Scientist: The target is a hotdog fold thioesterase from Erythrobacteraceae: MGAEFVSFDKDTNTVTINFTAPEVFITPRGSVQGGLVAGFLDETMGWAHTYSTNGEYSPLMLDVNFSLLRPVRQGPLVAKGTVIKAGKRIVFLSAELMEPDGTILARGTSTCIPTPNPGIDLSVPR

The starting binder is a nanobody: DVQLVESGGGLVQPGGSLRLSCAASGRTFSIKIMGWFRQAPGKAREFVVAIEGDGSTYDAVSLEGRFTISRDNAKNTVYLQINSLRPEDTAVYYCASRLPGPSRNYSGEGPYLYWGQGTLVTVSS

The predicted pose of the binder on its target:
Amino acid sequence: MGAEFVSFDKDTNTVTINFTAPEVFITPRGSVQGGLVAGFLDETMGWAHTYSTNGEYSPLMLDVNFSLLRPVRQGPLVAKGTVIKAGKRIVFLSAELMEPDGTILARGTSTCIPTPNPGIDLSVPR
Amino acid sequence: DVQLVESGGGLVQPGGSLRLSCAASGRTFSIKIMGWFRQAPGKAREFVVAIEGDGSTYDAVSLEGRFTISRDNAKNTVYLQINSLRPEDTAVYYCASRLPGPSRNYSGEGPYLYWGQGTLVTVSS
């Protein structure tokens, strides 16, 4: 899978993750299967939520909507995921998948329920 | 905000040992990856070692196991035991905190959102 966390920007609630699309993901047409592209977007959005909550919550993803704008090929990819809006009950997320040069290949959105991380006692004051 | 405060630095002789401490604030300590970095005079800051919430460790390959990280989740504290000190270990040592990520490669600085002010270790004869 080749996923590496690059950064999280607290001001924009945006995570950057590098992926490497392996040859095994490639269809006979020479591009990554669309469902696997959705997987890159979904994972990236989940990390954006987790990091935006300082790890206190994990997302229960309710949907993933995505558009394939250009073929995704084997090799290095960059994903950016962002918390668009963090409501008490529902959080709205977005992500883009791009080539290292910034060419956008796919976009996605998702909604999730913030679920308390089982390793954190939320009754303890911050 | 998570606050991190290092202590335990000082002057030691070559071959000696030193234990650094890092006190952390906040209720998320138990899930955090805690790391130590160091910056020698005139050099870039470099990764030393990290520890996961469950105690699993990730070391810099070049340090030959002389650096042992541990944590006490009840006290929100991480420790760095430095053995067989050499003059080249002279540096400001920084404690840093990050969340888990998609891989267990903890050597990059970017994911560490919180940093201490550093504690100076000087190794001289």

Where do they meet?

Colleague: The binder's CDR1 lies against target loops around Glu56 and Ile120, while CDR3 covers an aromatic patch formed by the target's Phe5, Phe8, Trp47 and Tyr51. Numbering is sequential along each chain, with no antibody scheme. All structures and outcomes are computed, and none is measured in a lab.

Scientist: What does the first step, G110R in CDR3, do?

Colleague: The prediction is essentially unchanged, so the starting design remains the baseline. Glycine and arginine alike only graze the target's Val6 and Ser7.

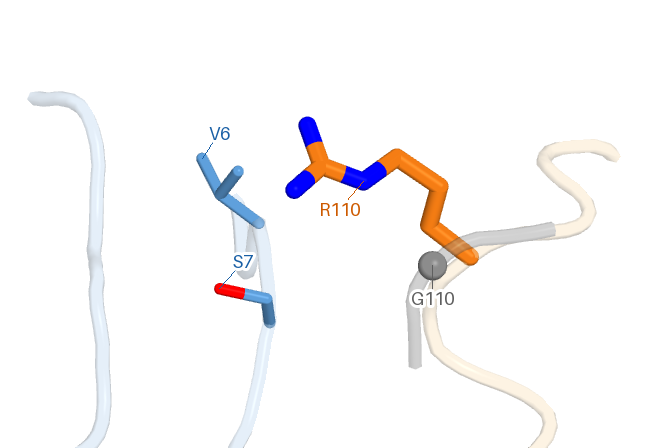
G110R beside Val6 and Ser7, with the old side chain gray, the new one orange and target residues blue. Throughout, dashed lines are the polar contacts of just the one model drawn; the discussion ignores those that don't recur across predictions.

Scientist: And R98Q+P100T?

Colleague: That comes out far behind in the prediction. The binder's Arg98 skims target Phe5 and Tyr51, and its Pro100 backbone hydrogen-bonds to that tyrosine. The variant cannot be placed reliably, so its contacts are unknown.

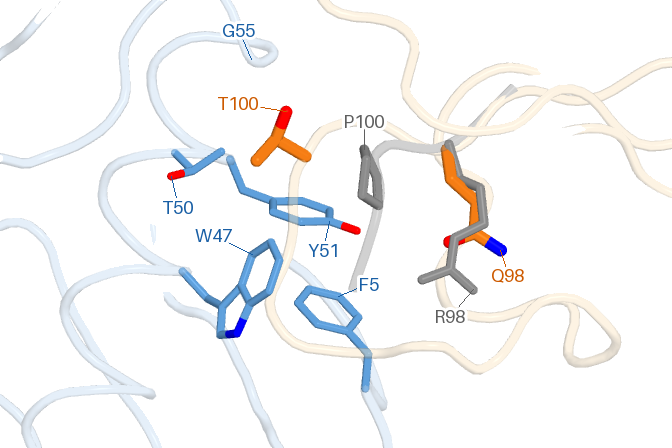
R98Q+P100T overlaid on the baseline pose, near target Phe5, Trp47 and Tyr51.

Scientist: What about S30V+R98I?

Colleague: It is a poorer predicted binder. Position 30 still just brushes target Gly119 and Ile120, while Ile98 has no lasting contact. Hydrogen bonds to target Tyr51 and Glu4 disappear elsewhere, but neither change can be singled out.

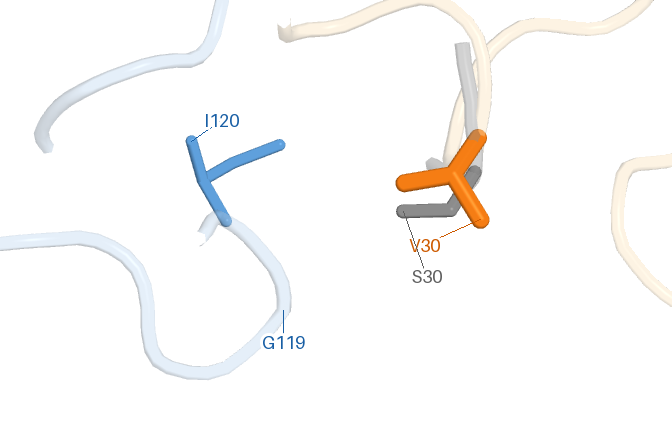
S30V near target Gly119 and Ile120.

Scientist: How does G101F+R104K fare?

Colleague: It is a better predicted binder and becomes the baseline. Gly101 hardly reaches the target, whereas phenylalanine nestles against the target's Ala3, Glu4, Phe5, Ile17 and Trp47, taking over some contacts from binder Pro102. The ring plausibly fills a largely hydrophobic hollow. Position 104 makes no stable contact either way, though the changes are not tested apart.

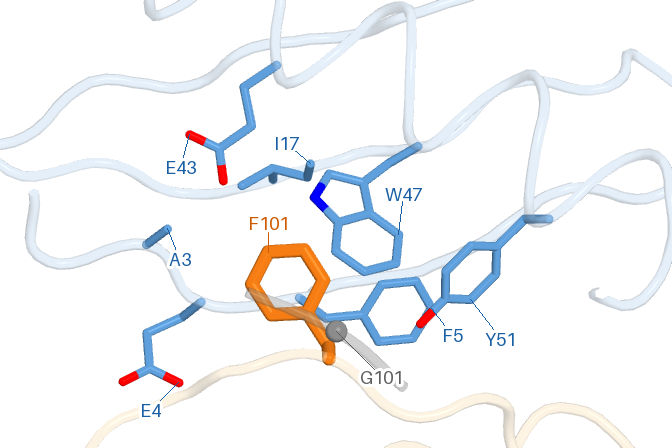
G101F among target Ala3, Phe5, Ile17 and Trp47.

Scientist: What happens with K32N+I33T in CDR1?

Colleague: It is computed to be unfavorable. Lys32 hydrogen-bonds to target Asn54, which the shorter asparagine apparently cannot reach. Position 33 stays clear of the target, but could matter through loop shape.

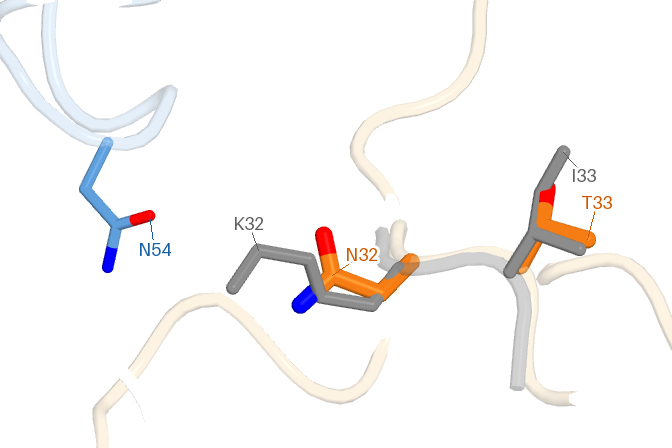
K32N+I33T near target Asn54.

Scientist: And R98H alone?

Colleague: It is expected to reduce affinity sharply, leaving no dependable pose. Arg98's faint contacts with target Phe5 and Tyr51 don't explain that. Since every replacement here accompanies a setback, arginine may support CDR3's conformation.

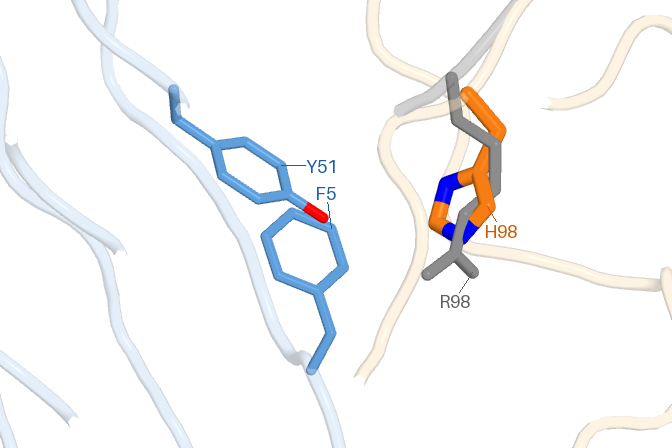
R98H overlaid on the baseline pose, near target Phe5 and Tyr51.

Scientist: What does I31R+P111G give?

Colleague: A much poorer predicted binder. Ile31 rests against target Gly55 and Ile120, and Pro111 against target Phe5 and Val6, but their replacements make only glancing contact. The binder shifts, and its Arg27 loses a salt bridge to target Glu56. Either change could be responsible.

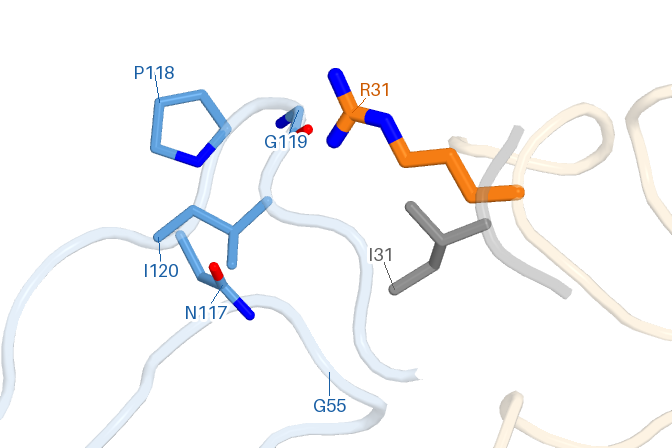
I31R near target Gly55, Asn117 and Ile120.

Scientist: How about P111N?

Colleague: It comes out ahead in the prediction and is carried forward. Asparagine keeps proline's contact with target Phe5 but releases Val6. The binder's Phe101 now reaches target Tyr51, and its Ser103 hydrogen-bonds to the target's Ala3 backbone, although other bonds are lost. Removing the rigid proline may let CDR3 settle differently.

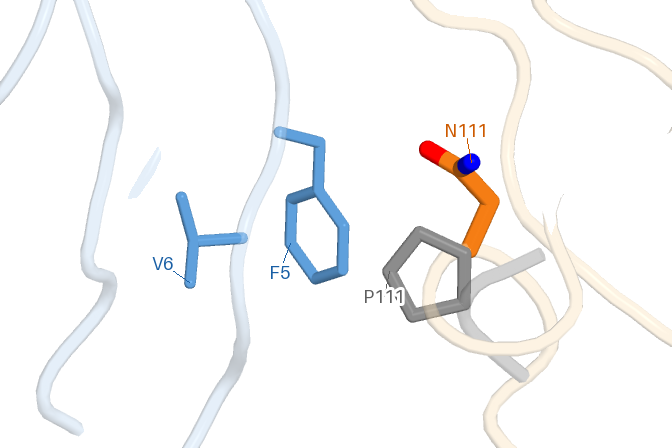
P111N beside target Phe5 and Val6.

Scientist: What follows from L113I?

Colleague: It is computed to be strongly unfavorable. Isoleucine retains leucine's contacts with target Phe5, Phe8 and Tyr51 and adds Lys10, while hydrogen bonds to the target's Leu122 and Ala3 backbones vanish elsewhere. The local contacts don't explain so large a drop; branching nearer the backbone may disturb the fit.

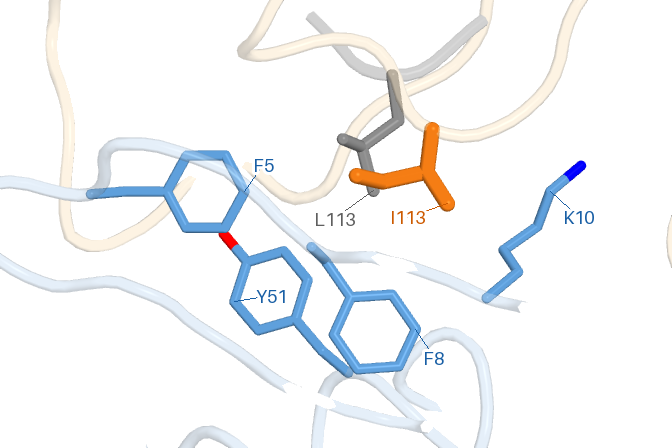
L113I among target Phe5, Phe8, Lys10 and Tyr51.

Scientist: And N111D?

Colleague: That is expected to reduce affinity. Both residues touch target Phe5, but the binder's distant Arg27 loses its bonds to the target's Leu122 and Val124 backbones. A negative charge may be unwelcome in the neighborhood of target Glu4.

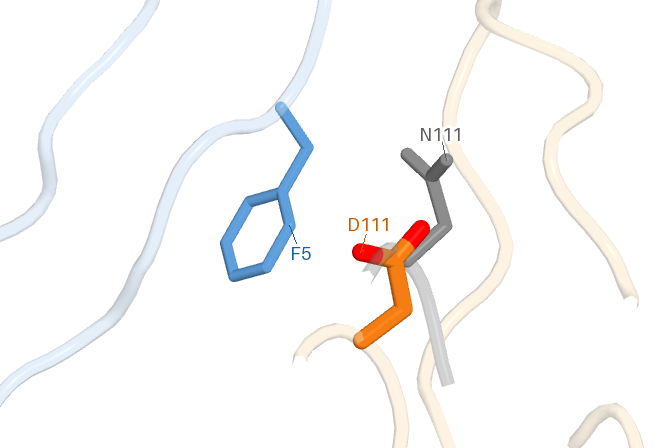
N111D beside target Phe5.

Scientist: Where does T28V+N105D land?

Colleague: Far behind in the prediction. Valine still meets target Glu56 and Ile120 but lacks threonine's hydroxyl, and the hydrogen bond to target Asn54 goes. Position 105 loses its light contact with target Glu4, and binder Phe101 leaves target Ala3, Glu4 and Phe5. Both loops are disturbed, so the cause is unresolved.

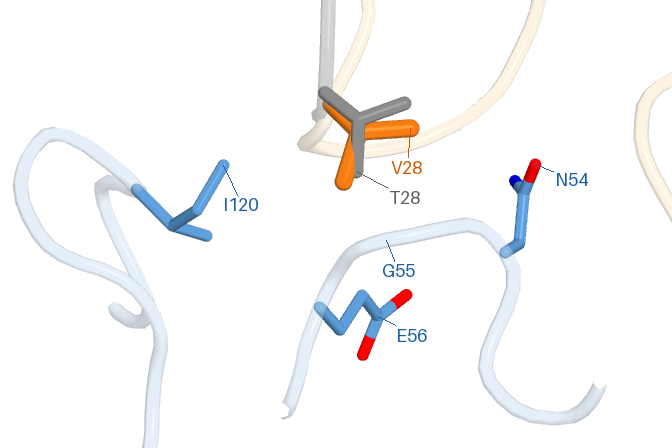
T28V near target Asn54, Glu56 and Ile120.

Scientist: What about P102S+L113I?

Colleague: The pair makes a far poorer predicted binder. Serine trades proline's contact with target Trp47 for a hydrogen bond to the target's Ala3 backbone, and Ile113 again adds target Lys10. L113I is already costly alone, so serine's share is unclear.

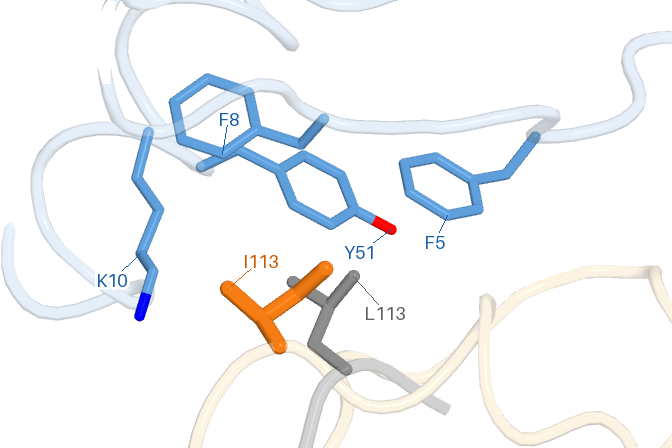
L113I beside target Phe5, Phe8, Lys10 and Tyr51.

Scientist: How does L99I+F101Y compare?

Colleague: It is computed to be very unfavorable. Ile99 gains a backbone hydrogen bond to target Tyr51 but loses Gly55. Tyr101 hydrogen-bonds to target Glu43 but loses Tyr51. The new bonds may not repay the lost packing or the cost of burying a hydroxyl.

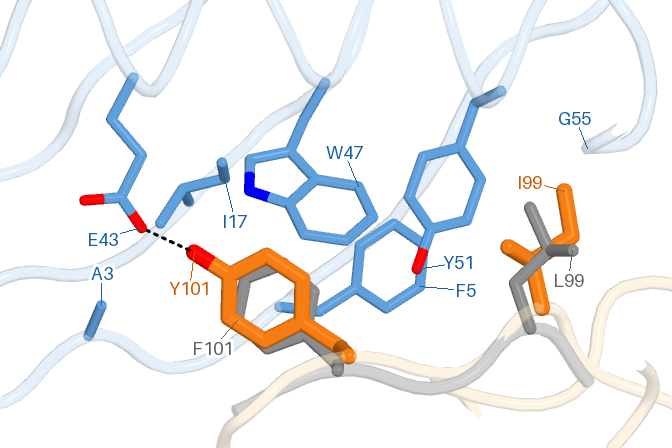
L99I+F101Y among target Glu43, Trp47, Tyr51 and Gly55.

Scientist: And S30P+N111G?

Colleague: This is expected to enhance affinity and becomes the baseline. Pro30 gives up serine's hydrogen bond to the target's Gly119 backbone, and Gly111 retains only a trace of contact with target Phe5. The gains lie elsewhere: the binder's Asp1 forms a salt bridge with target Lys10, its Arg27 meets target Ile120, and its Ile31 meets target Gly119. Proline may steady CDR1, or glycine may relax CDR3.

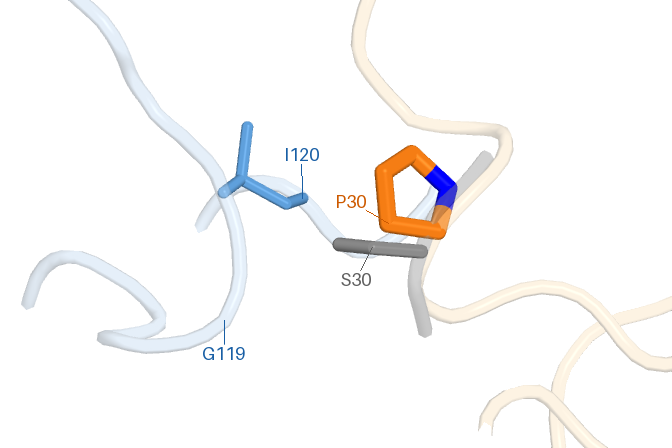
S30P near target Gly119 and Ile120.

Scientist: What does L99F+G111Y do?

Colleague: It falls far behind in the prediction. Phe99 keeps leucine's contacts with target Tyr51, Asn54 and Gly55, while Tyr111 adds packing and hydrogen bonds with target Glu4 and Phe5. The contacts don't account for the result.

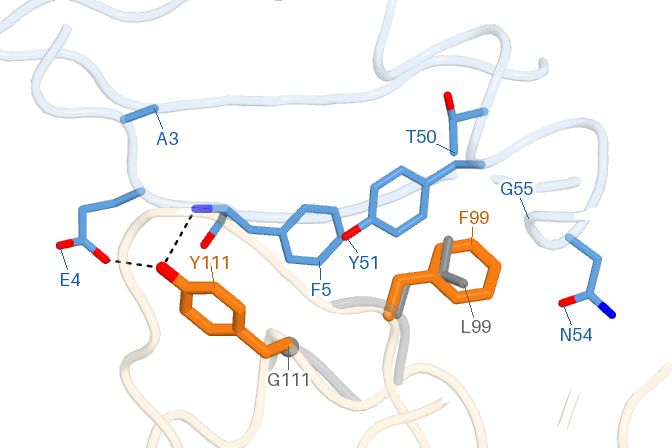
L99F+G111Y near target Glu4, Phe5, Tyr51 and Asn54.

Scientist: How about R27N+L113G?

Colleague: Predicted affinity drops steeply. Asn27 replaces the salt bridge to target Glu56 with a hydrogen bond and no longer reaches target Ile120 or Leu122. Gly113 bonds through its backbone to target Lys10 but has no side chain to cover the aromatic patch. Either loss could matter.

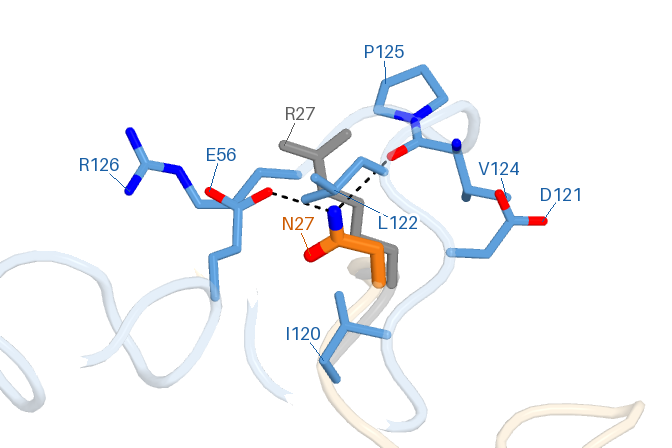
R27N among target Glu56, Ile120, Leu122 and Val124.

Scientist: And I31R by itself?

Colleague: It is a much poorer predicted binder. Arginine hydrogen-bonds to the target's Gly55 and Pro118 backbones and still touches Ile120, but loses isoleucine's close fit against target Gly55 and Gly119. Binder Thr28 also parts from target Ile120.

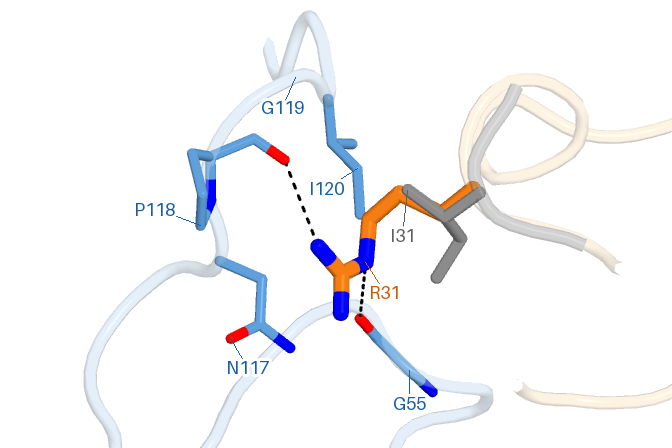
I31R among target Gly55, Pro118, Gly119 and Ile120.

Scientist: What does I31Q do there?

Colleague: It is computed to be strongly unfavorable. Glutamine merely skims target Pro118 and Gly119, and binder Asp1 loses its salt bridge. With both polar replacements faring badly, this spot seems to prefer a compact hydrophobic side chain.

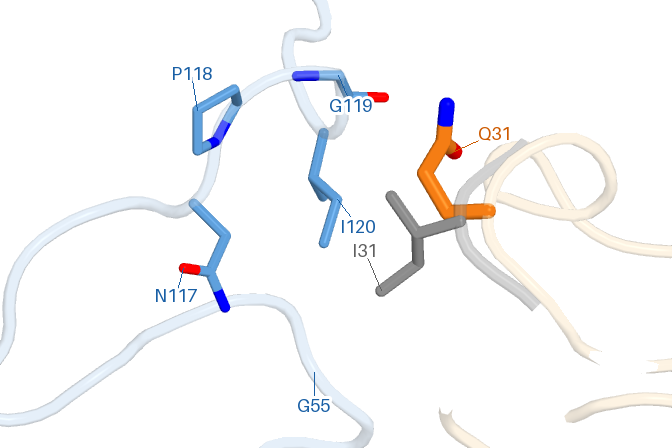
I31Q near target Gly55, Pro118, Gly119 and Ile120.

Scientist: Which design is best overall?

Colleague: The one carrying S30P+G101F+R104K+P111G, a far better predicted binder than the start, with a confidently modelled interface: DVQLVESGGGLVQPGGSLRLSCAASGRTFPIKIMGWFRQAPGKAREFVVAIEGDGSTYDAVSLEGRFTISRDNAKNTVYLQINSLRPEDTAVYYCASRLPFPSKNYSGEGGYLYWGQGTLVTVSS

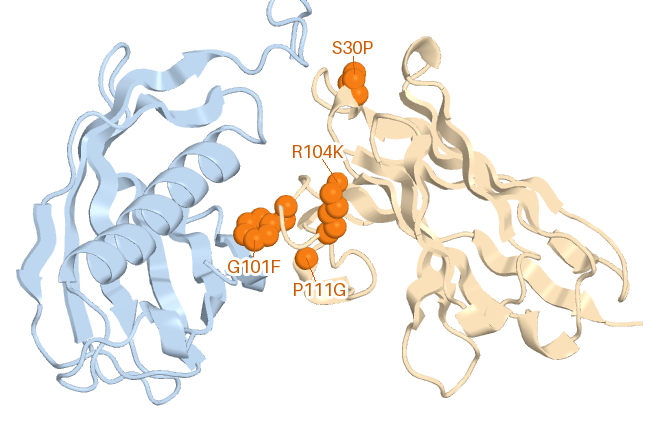
The final complex, with the target pale blue, the binder pale orange and side chains that differ from the start as orange spheres.

Scientist: So what does this target want from a binder?

Colleague: The predictions favor hydrophobic cover for its aromatic patch, supplied by the binder's Phe101, Leu99, Pro102 and Leu113. In CDR1 they favor nonpolar Ile31 against target Ile120, a long, positive Arg27 pairing with target Glu56, and Lys32 reaching target Asn54. They also favor keeping binder Arg98 despite its sparse contacts, and a small neutral residue at 111: asparagine, or glycine together with Pro30. Support is clearest at binder positions 31, 98, 111 and 113, where changes are tested alone.

They disfavor long polar side chains at 31, aspartate at 111 and even isoleucine at 113. Added hydrogen bonds are no assurance of better predicted binding, particularly when they come at the expense of close nonpolar packing.